User: The target is ribonuclease M5 from the Terrabacteria group, possibly just one domain of it: MRQKVFVVEGRNDFSRLKQLYPDIFILTTNGSAILDSTLDALVELDKTHDIILFLDPDYAGERIRKILSQKLTHVFHAFIEQDKAFSKNRKKIGVEHAKKEDIEFALKNIKMSYENTQSDIDMHFLYEEKLIGQKDSKNLRAYLSKELHLGHVNGKTLLDRLHQFNICKKQVVEVLKCNIKQKNDMDKIS
The starting binder, a 65-residue minibinder, is: NIIIKIIKEKIEIIQKMLEYVSEQEKKYKELGDKEKEEEYKIAKKVAKIIWKELVKLLRKVVELQ

Predicted complex (target, then binder):
Amino acid sequence: MRQKVFVVEGRNDFSRLKQLYPDIFILTTNGSAILDSTLDALVELDKTHDIILFLDPDYAGERIRKILSQKLTHVFHAFIEQDKAFSKNRKKIGVEHAKKEDIEFALKNIKMSYENTQSDIDMHFLYEEKLIGQKDSKNLRAYLSKELHLGHVNGKTLLDRLHQFNICKKQVVEVLKCNIKQKNDMDKIS
Amino acid sequence: NIIIKIIKEKIEIIQKMLEYVSEQEKKYKELGDKEKEEEYKIAKKVAKIIWKELVKLLRKVVELQ
Repeated sequence: MRQKVFVVEGRNDFSRLKQLYPDIFILTTNGSAILDSTLDALVELDKTHDIILFLDPDYAGERIRKILSQKLTHVFHAFIEQDKAFSKNRKKIGVEHAKKEDIEFALKNIKMSYENTQSDIDMHFLYEEKLIGQKDSKNLRAYLSKELHLGHVNGKTLLDRLHQFNICKKQVVEVLKCNIKQKNDMDKIS
Repeated sequence: NIIIKIIKEKIEIIQKMLEYVSEQEKKYKELGDKEKEEEYKIAKKVAKIIWKELVKLLRKVVELQ
């Protein structure tokens, strides 16, 4: 079984995860002086370790995730929802602010990146399912991303993320079917 | 494996050291103390070398398992 290394953005994330899981091995990308050296170290460790990316659910975290996914082979993704990662005063976002149960959920639902996928999804399908091109599409994308553990996506990145995780039309339809049923049940009660 | 655990712990210690020296470099840059800034910049460079060699050691030791 391969060794594991967790990648977080900063020392507060490091401290939080070490508090919960004292025995895990963690590298950070924070501190500007380390980012390139962290990349070099991860390229080295990729030869013997599974690399688990547990980055902040923001633009910087997603950019780092993209860079590392392109350069590394044994990459796995843990995602935490933005709503679960805000500080108490909601001025900061980061894994360090998440509750233990939300961190455990993210680590239970780790996704593997695929370089070549068998996903049958295209832009036409996304339009047909109202995941793009409509006023409510943003809310529907957020629902889909939460249920399929896709992390933070927008209209441009949704297609790429579905292919990255080898998600097919059938999976999307099933998830969206549950949302429609749940919404209809609530309307009947009210 | 205890040897792998020890190497991982040392990598994490040097990582904290790198964070510290990086913070000190930034601090003295903002204060305009070029002599102290340069001292921490050199310390950062040395710590990066040590950290990188520990990572290579970890990879090699894991491969022997």
Everything here, structures and outcomes alike, comes from computer models, and no experiment has yet tested any of it. The first mutant is K8E + Q15N + V62E. How does it compare with the starting design as parent?

Reply: Predicted affinity decreases sharply, and the parent stays. In the parent, Lys8 on the binder's first helix hydrogen-bonds to target Gln3 and lies against Phe25. Gln15, on the same helix, bonds to the backbone of target Ile26 and Thr28, and Val62 on helix 2 covers Gln3 and Thr48. The mutant has no reliably modelled interface, so its new contacts can't be read. Putting a charge in place of greasy Val62 is a plausible problem, but the three swaps can't be separated.

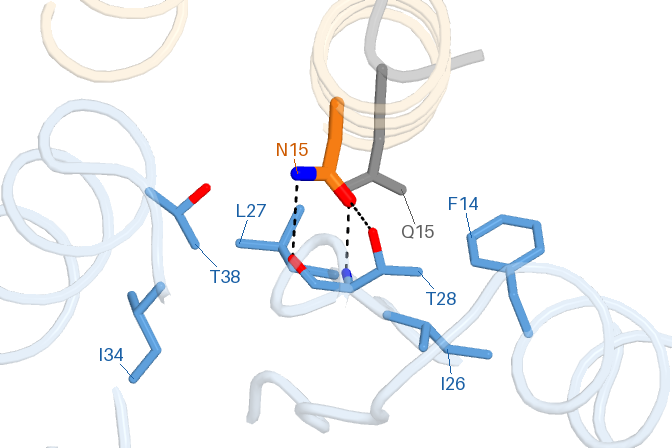
Q15N on the binder, old side chain gray and new one orange, with target residues Ile26, Leu27, Thr28 and Thr38 in blue. Here and below, any dashes link polar atoms that lie close in one sampled model; some don't hold up in repeat predictions, and the text doesn't count them.

User: What about Q15M + W51L + V62A?

Reply: Computed binding goes down by a large margin, so the parent is unchanged. Met15 still touches target Leu27 but loses both backbone hydrogen bonds, which its side chain can't make. On helix 2, Trp51 covers Leu27, Ser37, Thr38 and Ala41; Leu51 keeps only Ser37 and Ala41. Ala62 has no lasting contact with the target. Lost polar bonds and lost surface probably both matter, in shares this mutant can't reveal.

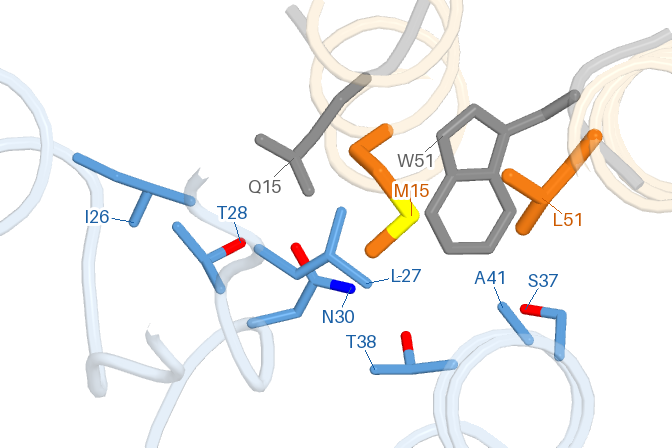
Q15M and W51L on the binder, near target residues Leu27, Thr28, Ser37, Thr38 and Ala41.

User: Next is E12Y + K56E + R59M.

Reply: This one also falls far below the parent in predicted affinity. Glu12, on helix 1, pairs with target Lys18, bonds to the backbone of Ile26 and touches Phe14 and Phe25. On helix 2, Arg59 pairs with target Glu44, and Lys56 lies against that same glutamate. The swaps remove both salt bridges and set a negative Glu56 near Glu44, so poorer charge matching is a likely cause. The model settles on no dependable pose, which leaves the blame shared.

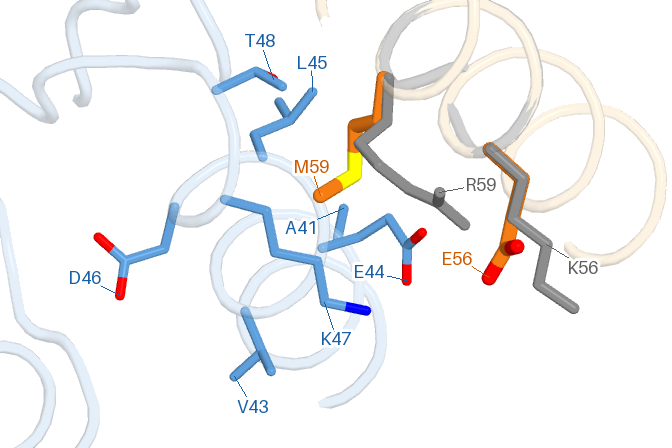
R59M and K56E on the binder, laid onto the parent's pose, near target residues Glu44, Lys47 and Thr48.

User: V62A on its own?

Reply: Predicted affinity decreases, though less drastically than in the mutants so far. Val62 sits on helix 2 against target Gln3 and Thr48. Ala62 still reaches Thr48 but loses Gln3. With only one swap, the effect belongs to this position: the smaller side chain probably leaves too little surface in contact. Valine stays.

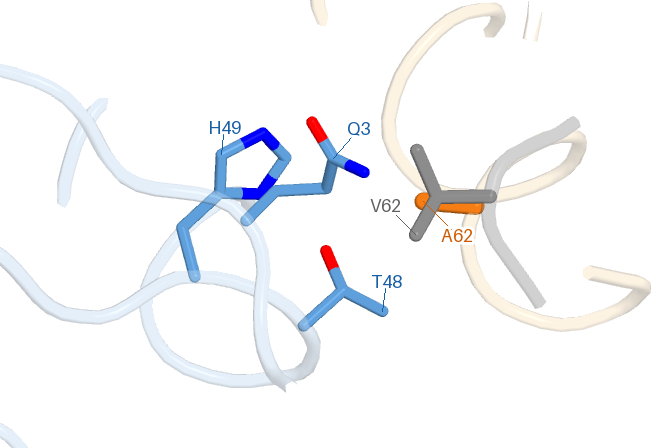
V62A on the binder, near target residues Gln3, Thr48 and His49.

User: And E19N?

Reply: Computed binding holds about level, and the parent is kept as it is. Glu19 on helix 1 hydrogen-bonds to target Thr28, and Asn19 does the same. Both side chains are polar, which probably explains why the shorter, uncharged one serves as well here.

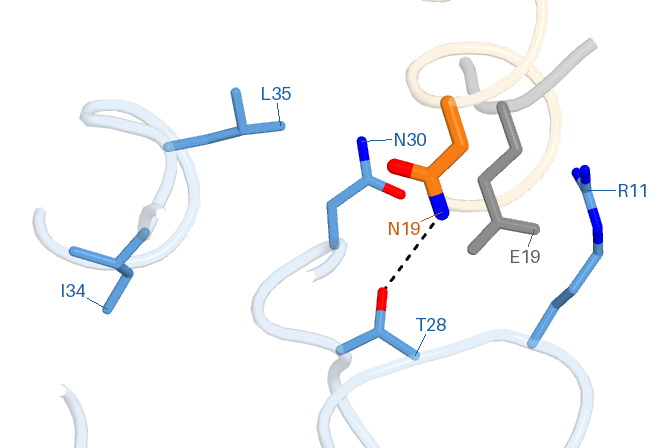
E19N on the binder, near target residues Arg11, Thr28 and Asn30.

User: How does K8V + V55H + L58S do?

Reply: Computed binding drops steeply, and the parent stands. Val55 and Leu58 form a greasy patch on helix 2: Val55 meets target Ala41, Glu44 and Leu45, while Leu58 meets Phe25, Leu45 and His49. Histidine and serine are more polar, a poor match for Leu45 and its neighbors, and Val8 can't replace the hydrogen bond from Lys8 to Gln3. With the modelled interface lost, the swaps can't be ranked against each other.

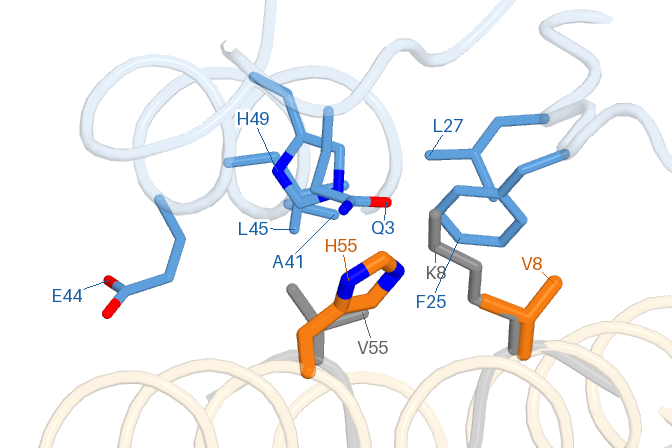
V55H and K8V on the binder, laid onto the parent's pose, near target residues Gln3, Phe25, Ala41, Glu44 and Leu45.

User: L18V?

Reply: There is no real change in predicted affinity, and the parent keeps its leucine. Residue 18 is on helix 1, and neither Leu18 nor Val18 holds a steady contact with the target. Trading one greasy side chain for a slightly smaller one therefore has little to disturb.

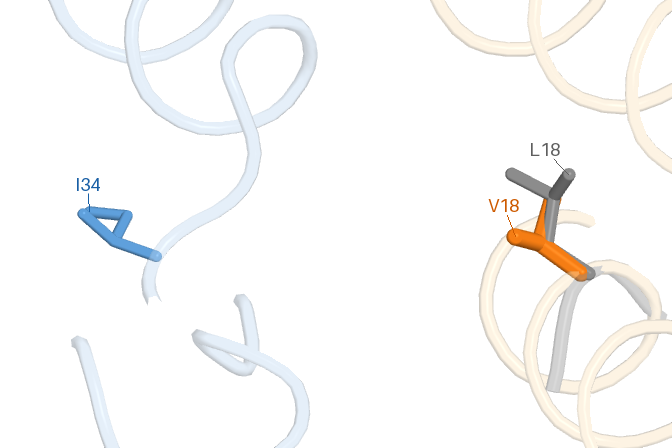
L18V on the binder, with target residue Ile34 nearby.

User: Then E12F + K48I + R59H.

Reply: Predicted affinity decreases heavily, so nothing carries forward. Phe12 can't pair with target Lys18 as Glu12 does, and His59 is a weaker partner for Glu44 than Arg59. Lys48, on helix 2, only grazes Ser37 in the parent, so it seems to have less to lose. Losing charge pairs at 12 and 59 is a reasonable suspicion, but the mutant has no trustworthy pose to check it against.

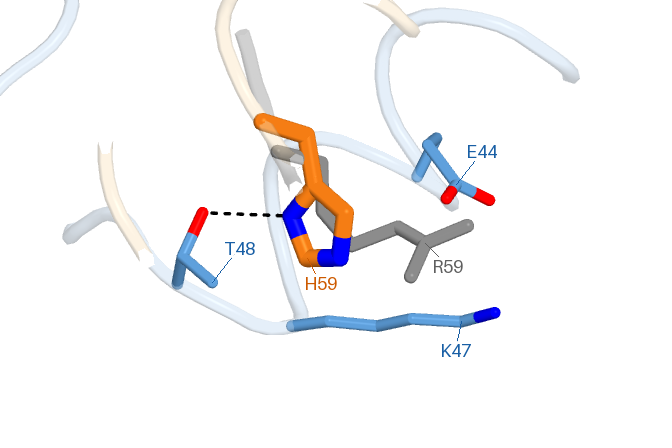
R59H on the binder, near target residues Glu44, Lys47 and Thr48.

User: K16H + E19N + E23N, all on helix 1?

Reply: Computed binding goes up, and this mutant becomes the parent. Lys16 touches target Phe14; His16 instead hydrogen-bonds to Arg11 and lies against it. Asn19 keeps the bond to Thr28 and adds contact with Asn30. Asn23 gives up the salt bridge Glu23 makes with Arg11 and only skims Asn30. Replacing a positive lysine near Arg11 may help. E19N alone is neutral in the starting design, so the gain likely needs K16H, E23N or the combination.

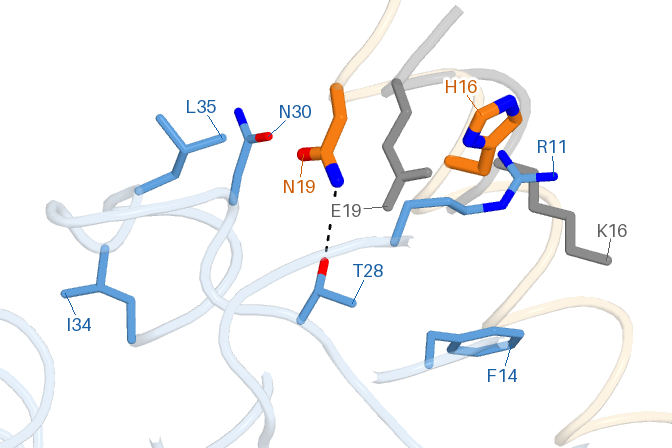
E19N and K16H on the binder, near target residues Arg11, Phe14, Thr28 and Asn30.

User: Against that new parent, what does E12W + W51E + E63H do?

Reply: Predicted affinity decreases by a wide margin, and the parent holds. Trp12 can't replace the salt bridge from Glu12 to target Lys18. Glu51 puts a charge where Trp51 covers Leu27 and Ala41, a setting that should favor a greasy side chain. Glu63, near the end of helix 2, touches Thr48. The pose becomes unreliable, so the contacts don't show which swap does the most harm.

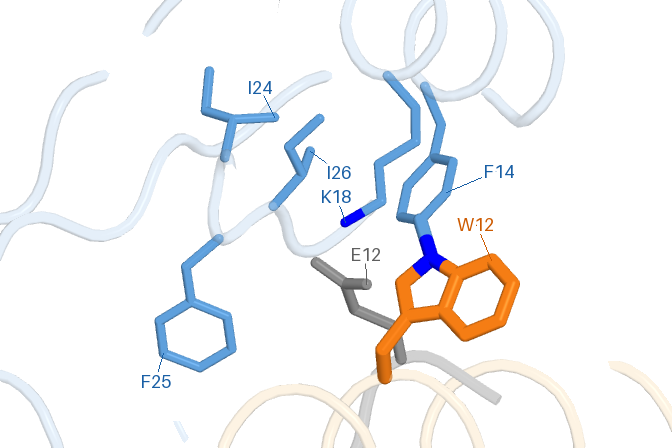
E12W on the binder, near target residues Phe14, Lys18, Phe25 and Ile26.

User: And E12K alone?

Reply: Computed binding goes down dramatically from this single swap; the parent keeps Glu12. The glutamate pairs with target Lys18, bonds to the backbone of Ile26 and touches Phe14 and Phe25. Lysine reverses the charge, so attraction to Lys18 probably turns into repulsion. No confident new interface emerges, but here the loss can be pinned on position 12.

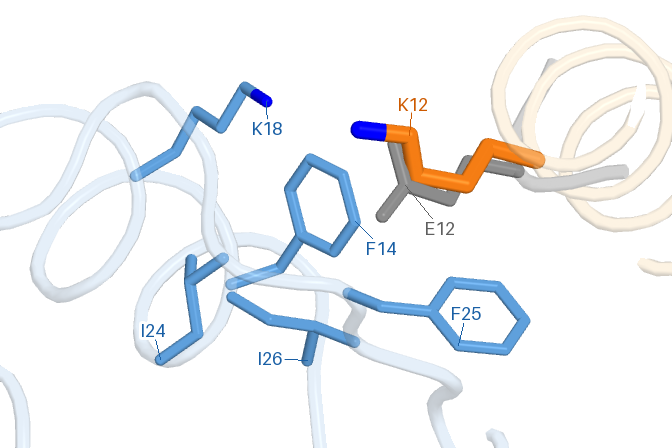
E12K on the binder, near target residues Phe14, Lys18, Phe25 and Ile26.

User: K8Q?

Reply: Predicted affinity barely moves, and the parent carries on with lysine. Gln8 stays against target Phe25 but loses the hydrogen bond to Gln3. Elsewhere, binder Lys5 moves against target Asp23, and Asn23 bonds to Asn30. Those small gains may offset the lost bond, which in any case doesn't look essential.

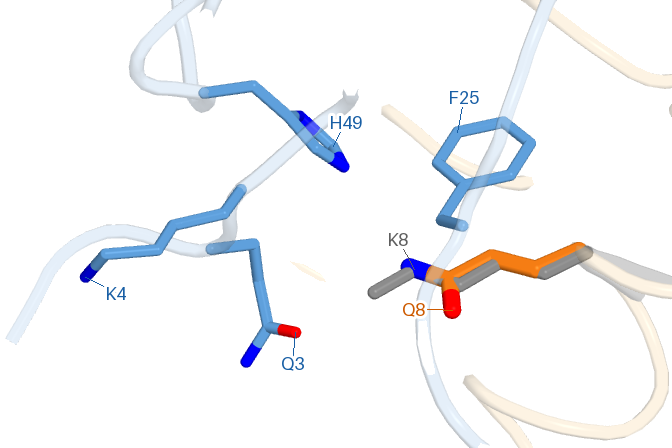
K8Q on the binder, near target residues Gln3, Lys4, Phe25 and His49.

User: Now K8Y + E12I + V55K.

Reply: Computed binding goes far down, and the parent remains. Ile12 has no charge to offer target Lys18, and Lys55 brings a charge to the spot where Val55 meets Ala41 and Leu45. Tyr8 is a much larger change than glutamine at that position. The interface isn't modelled with confidence, so the damage can't be divided among the three.

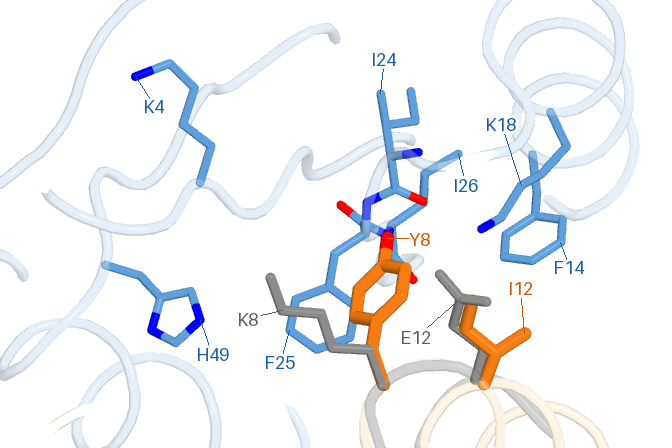
K8Y and E12I on the binder, laid onto the parent's pose, near target residues Lys4, Phe14, Lys18, Phe25 and Ile26.

User: What of E12D + K56F + V62Y?

Reply: Predicted affinity decreases greatly, and the parent is retained. This time the contacts are readable. Asp12 keeps the salt bridge with target Lys18 and the touch on Phe14, but loses Phe25 and the backbone bond to Ile26; its shorter side chain may be the reason. Phe56 lies against Glu44, and Tyr62 gains His49 while keeping Gln3 and Thr48. Further off, the bonds from Lys8 to Gln3 and Asn19 to Thr28 disappear. More contact at 56 and 62 doesn't rescue the mutant.

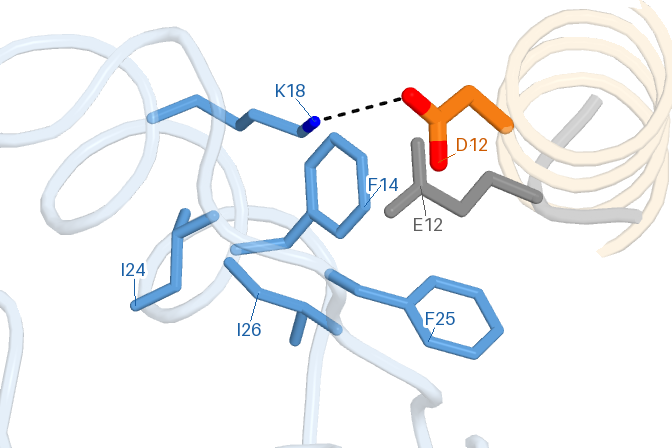
E12D on the binder, near target residues Phe14, Lys18, Phe25 and Ile26.

User: W51F?

Reply: Computed binding goes up, and Phe51 joins the parent. On helix 2, Trp51 touches target Leu27, Ser37, Thr38 and Ala41; Phe51 keeps all but Thr38. Asn23 also gains a hydrogen bond to Asn30. A smaller aromatic ring may simply fit better here, although the contact list alone doesn't prove it.

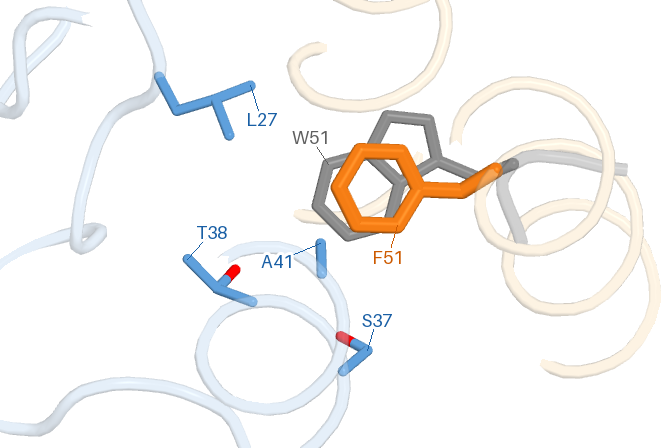
W51F on the binder, near target residues Leu27, Ser37, Thr38 and Ala41.

User: S22A, then?

Reply: Predicted affinity stays about the same, so the parent keeps serine. Ser22, on helix 1, only brushes target Leu35, while Ala22 rests against it more firmly. Alanine is less polar and suits leucine, but the contact is probably too small to count for much.

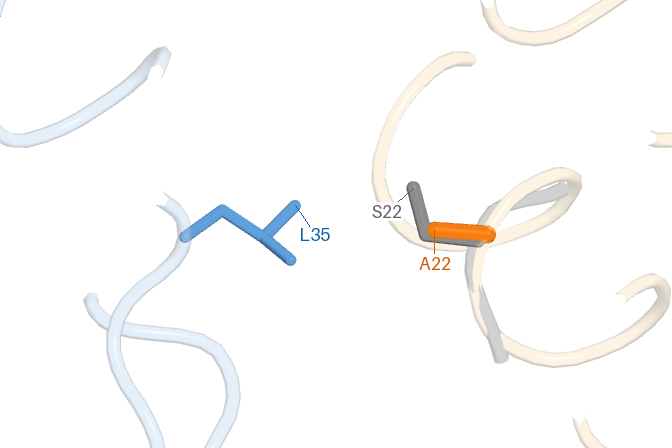
S22A on the binder, near target residue Leu35.

User: Last one: L18R.

Reply: Computed binding goes down, and the parent stays. Arg18 gains a hydrogen bond to target Ser37, which Leu18 barely meets. In exchange, Gln15 loses its bond to Thr38, Asn19 its bond to Thr28 and Asn23 its bond to Asn30, though Gln15 picks up one to the backbone of Ile26. The larger, charged side chain probably disturbs its neighbors on helix 1 more than its own new bond repays.

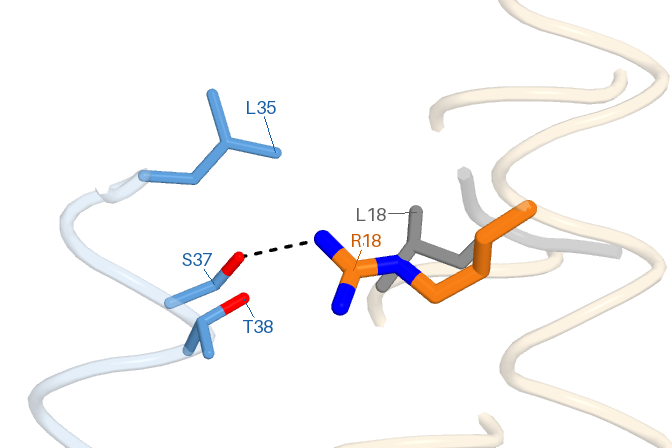
L18R on the binder, near target residues Leu35, Ser37 and Thr38.

User: Which design comes out on top?

Reply: The parent from W51F, which carries K16H + E19N + E23N + W51F. Its predicted affinity is far above the starting design's, and its interface is modelled with confidence.

The final sequence is: NIIIKIIKEKIEIIQHMLNYVSNQEKKYKELGDKEKEEEYKIAKKVAKIIFKELVKLLRKVVELQ

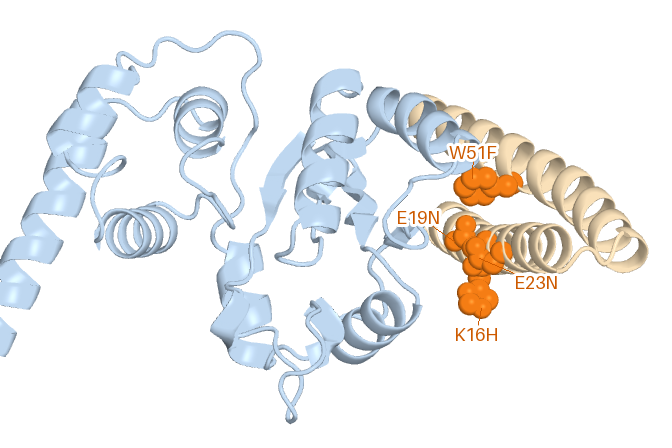
The whole final complex, target in pale blue and binder in pale orange, with the side chains that differ from the start as orange spheres.

User: So what does this target want from a binder?

Reply: The predictions favor two helices with different jobs. Helix 1 is mostly polar. Position 12 wants glutamate, to pair with target Lys18 and reach the backbone of Ile26: lysine alone is ruinous, and every other replacement appears only in mutants that fail. Gln15 bonds to the strand around Thr28, and its replacements also fail, though always in company. His16, Asn19 and Asn23 work as a set near Arg11, Thr28 and Asn30, with the credit still unassigned.

Helix 2 supplies the greasy surface. Position 51 favors phenylalanine over tryptophan, against Leu27 and Ala41. Val55 and Leu58 cover Leu45, and polar or charged swaps there occur only in failing combinations. Val62 should keep its size, since alanine alone weakens predicted binding. Arg59 is best kept opposite Glu44, a more tentative lesson because its swaps never come alone.

Some positions are forgiving: 8 accepts glutamine, 18 accepts valine but not arginine, and 22 accepts alanine. Above all, the predictions advise against reversing the charge facing Lys18, and they give good reason to avoid placing charges in the greasy patch.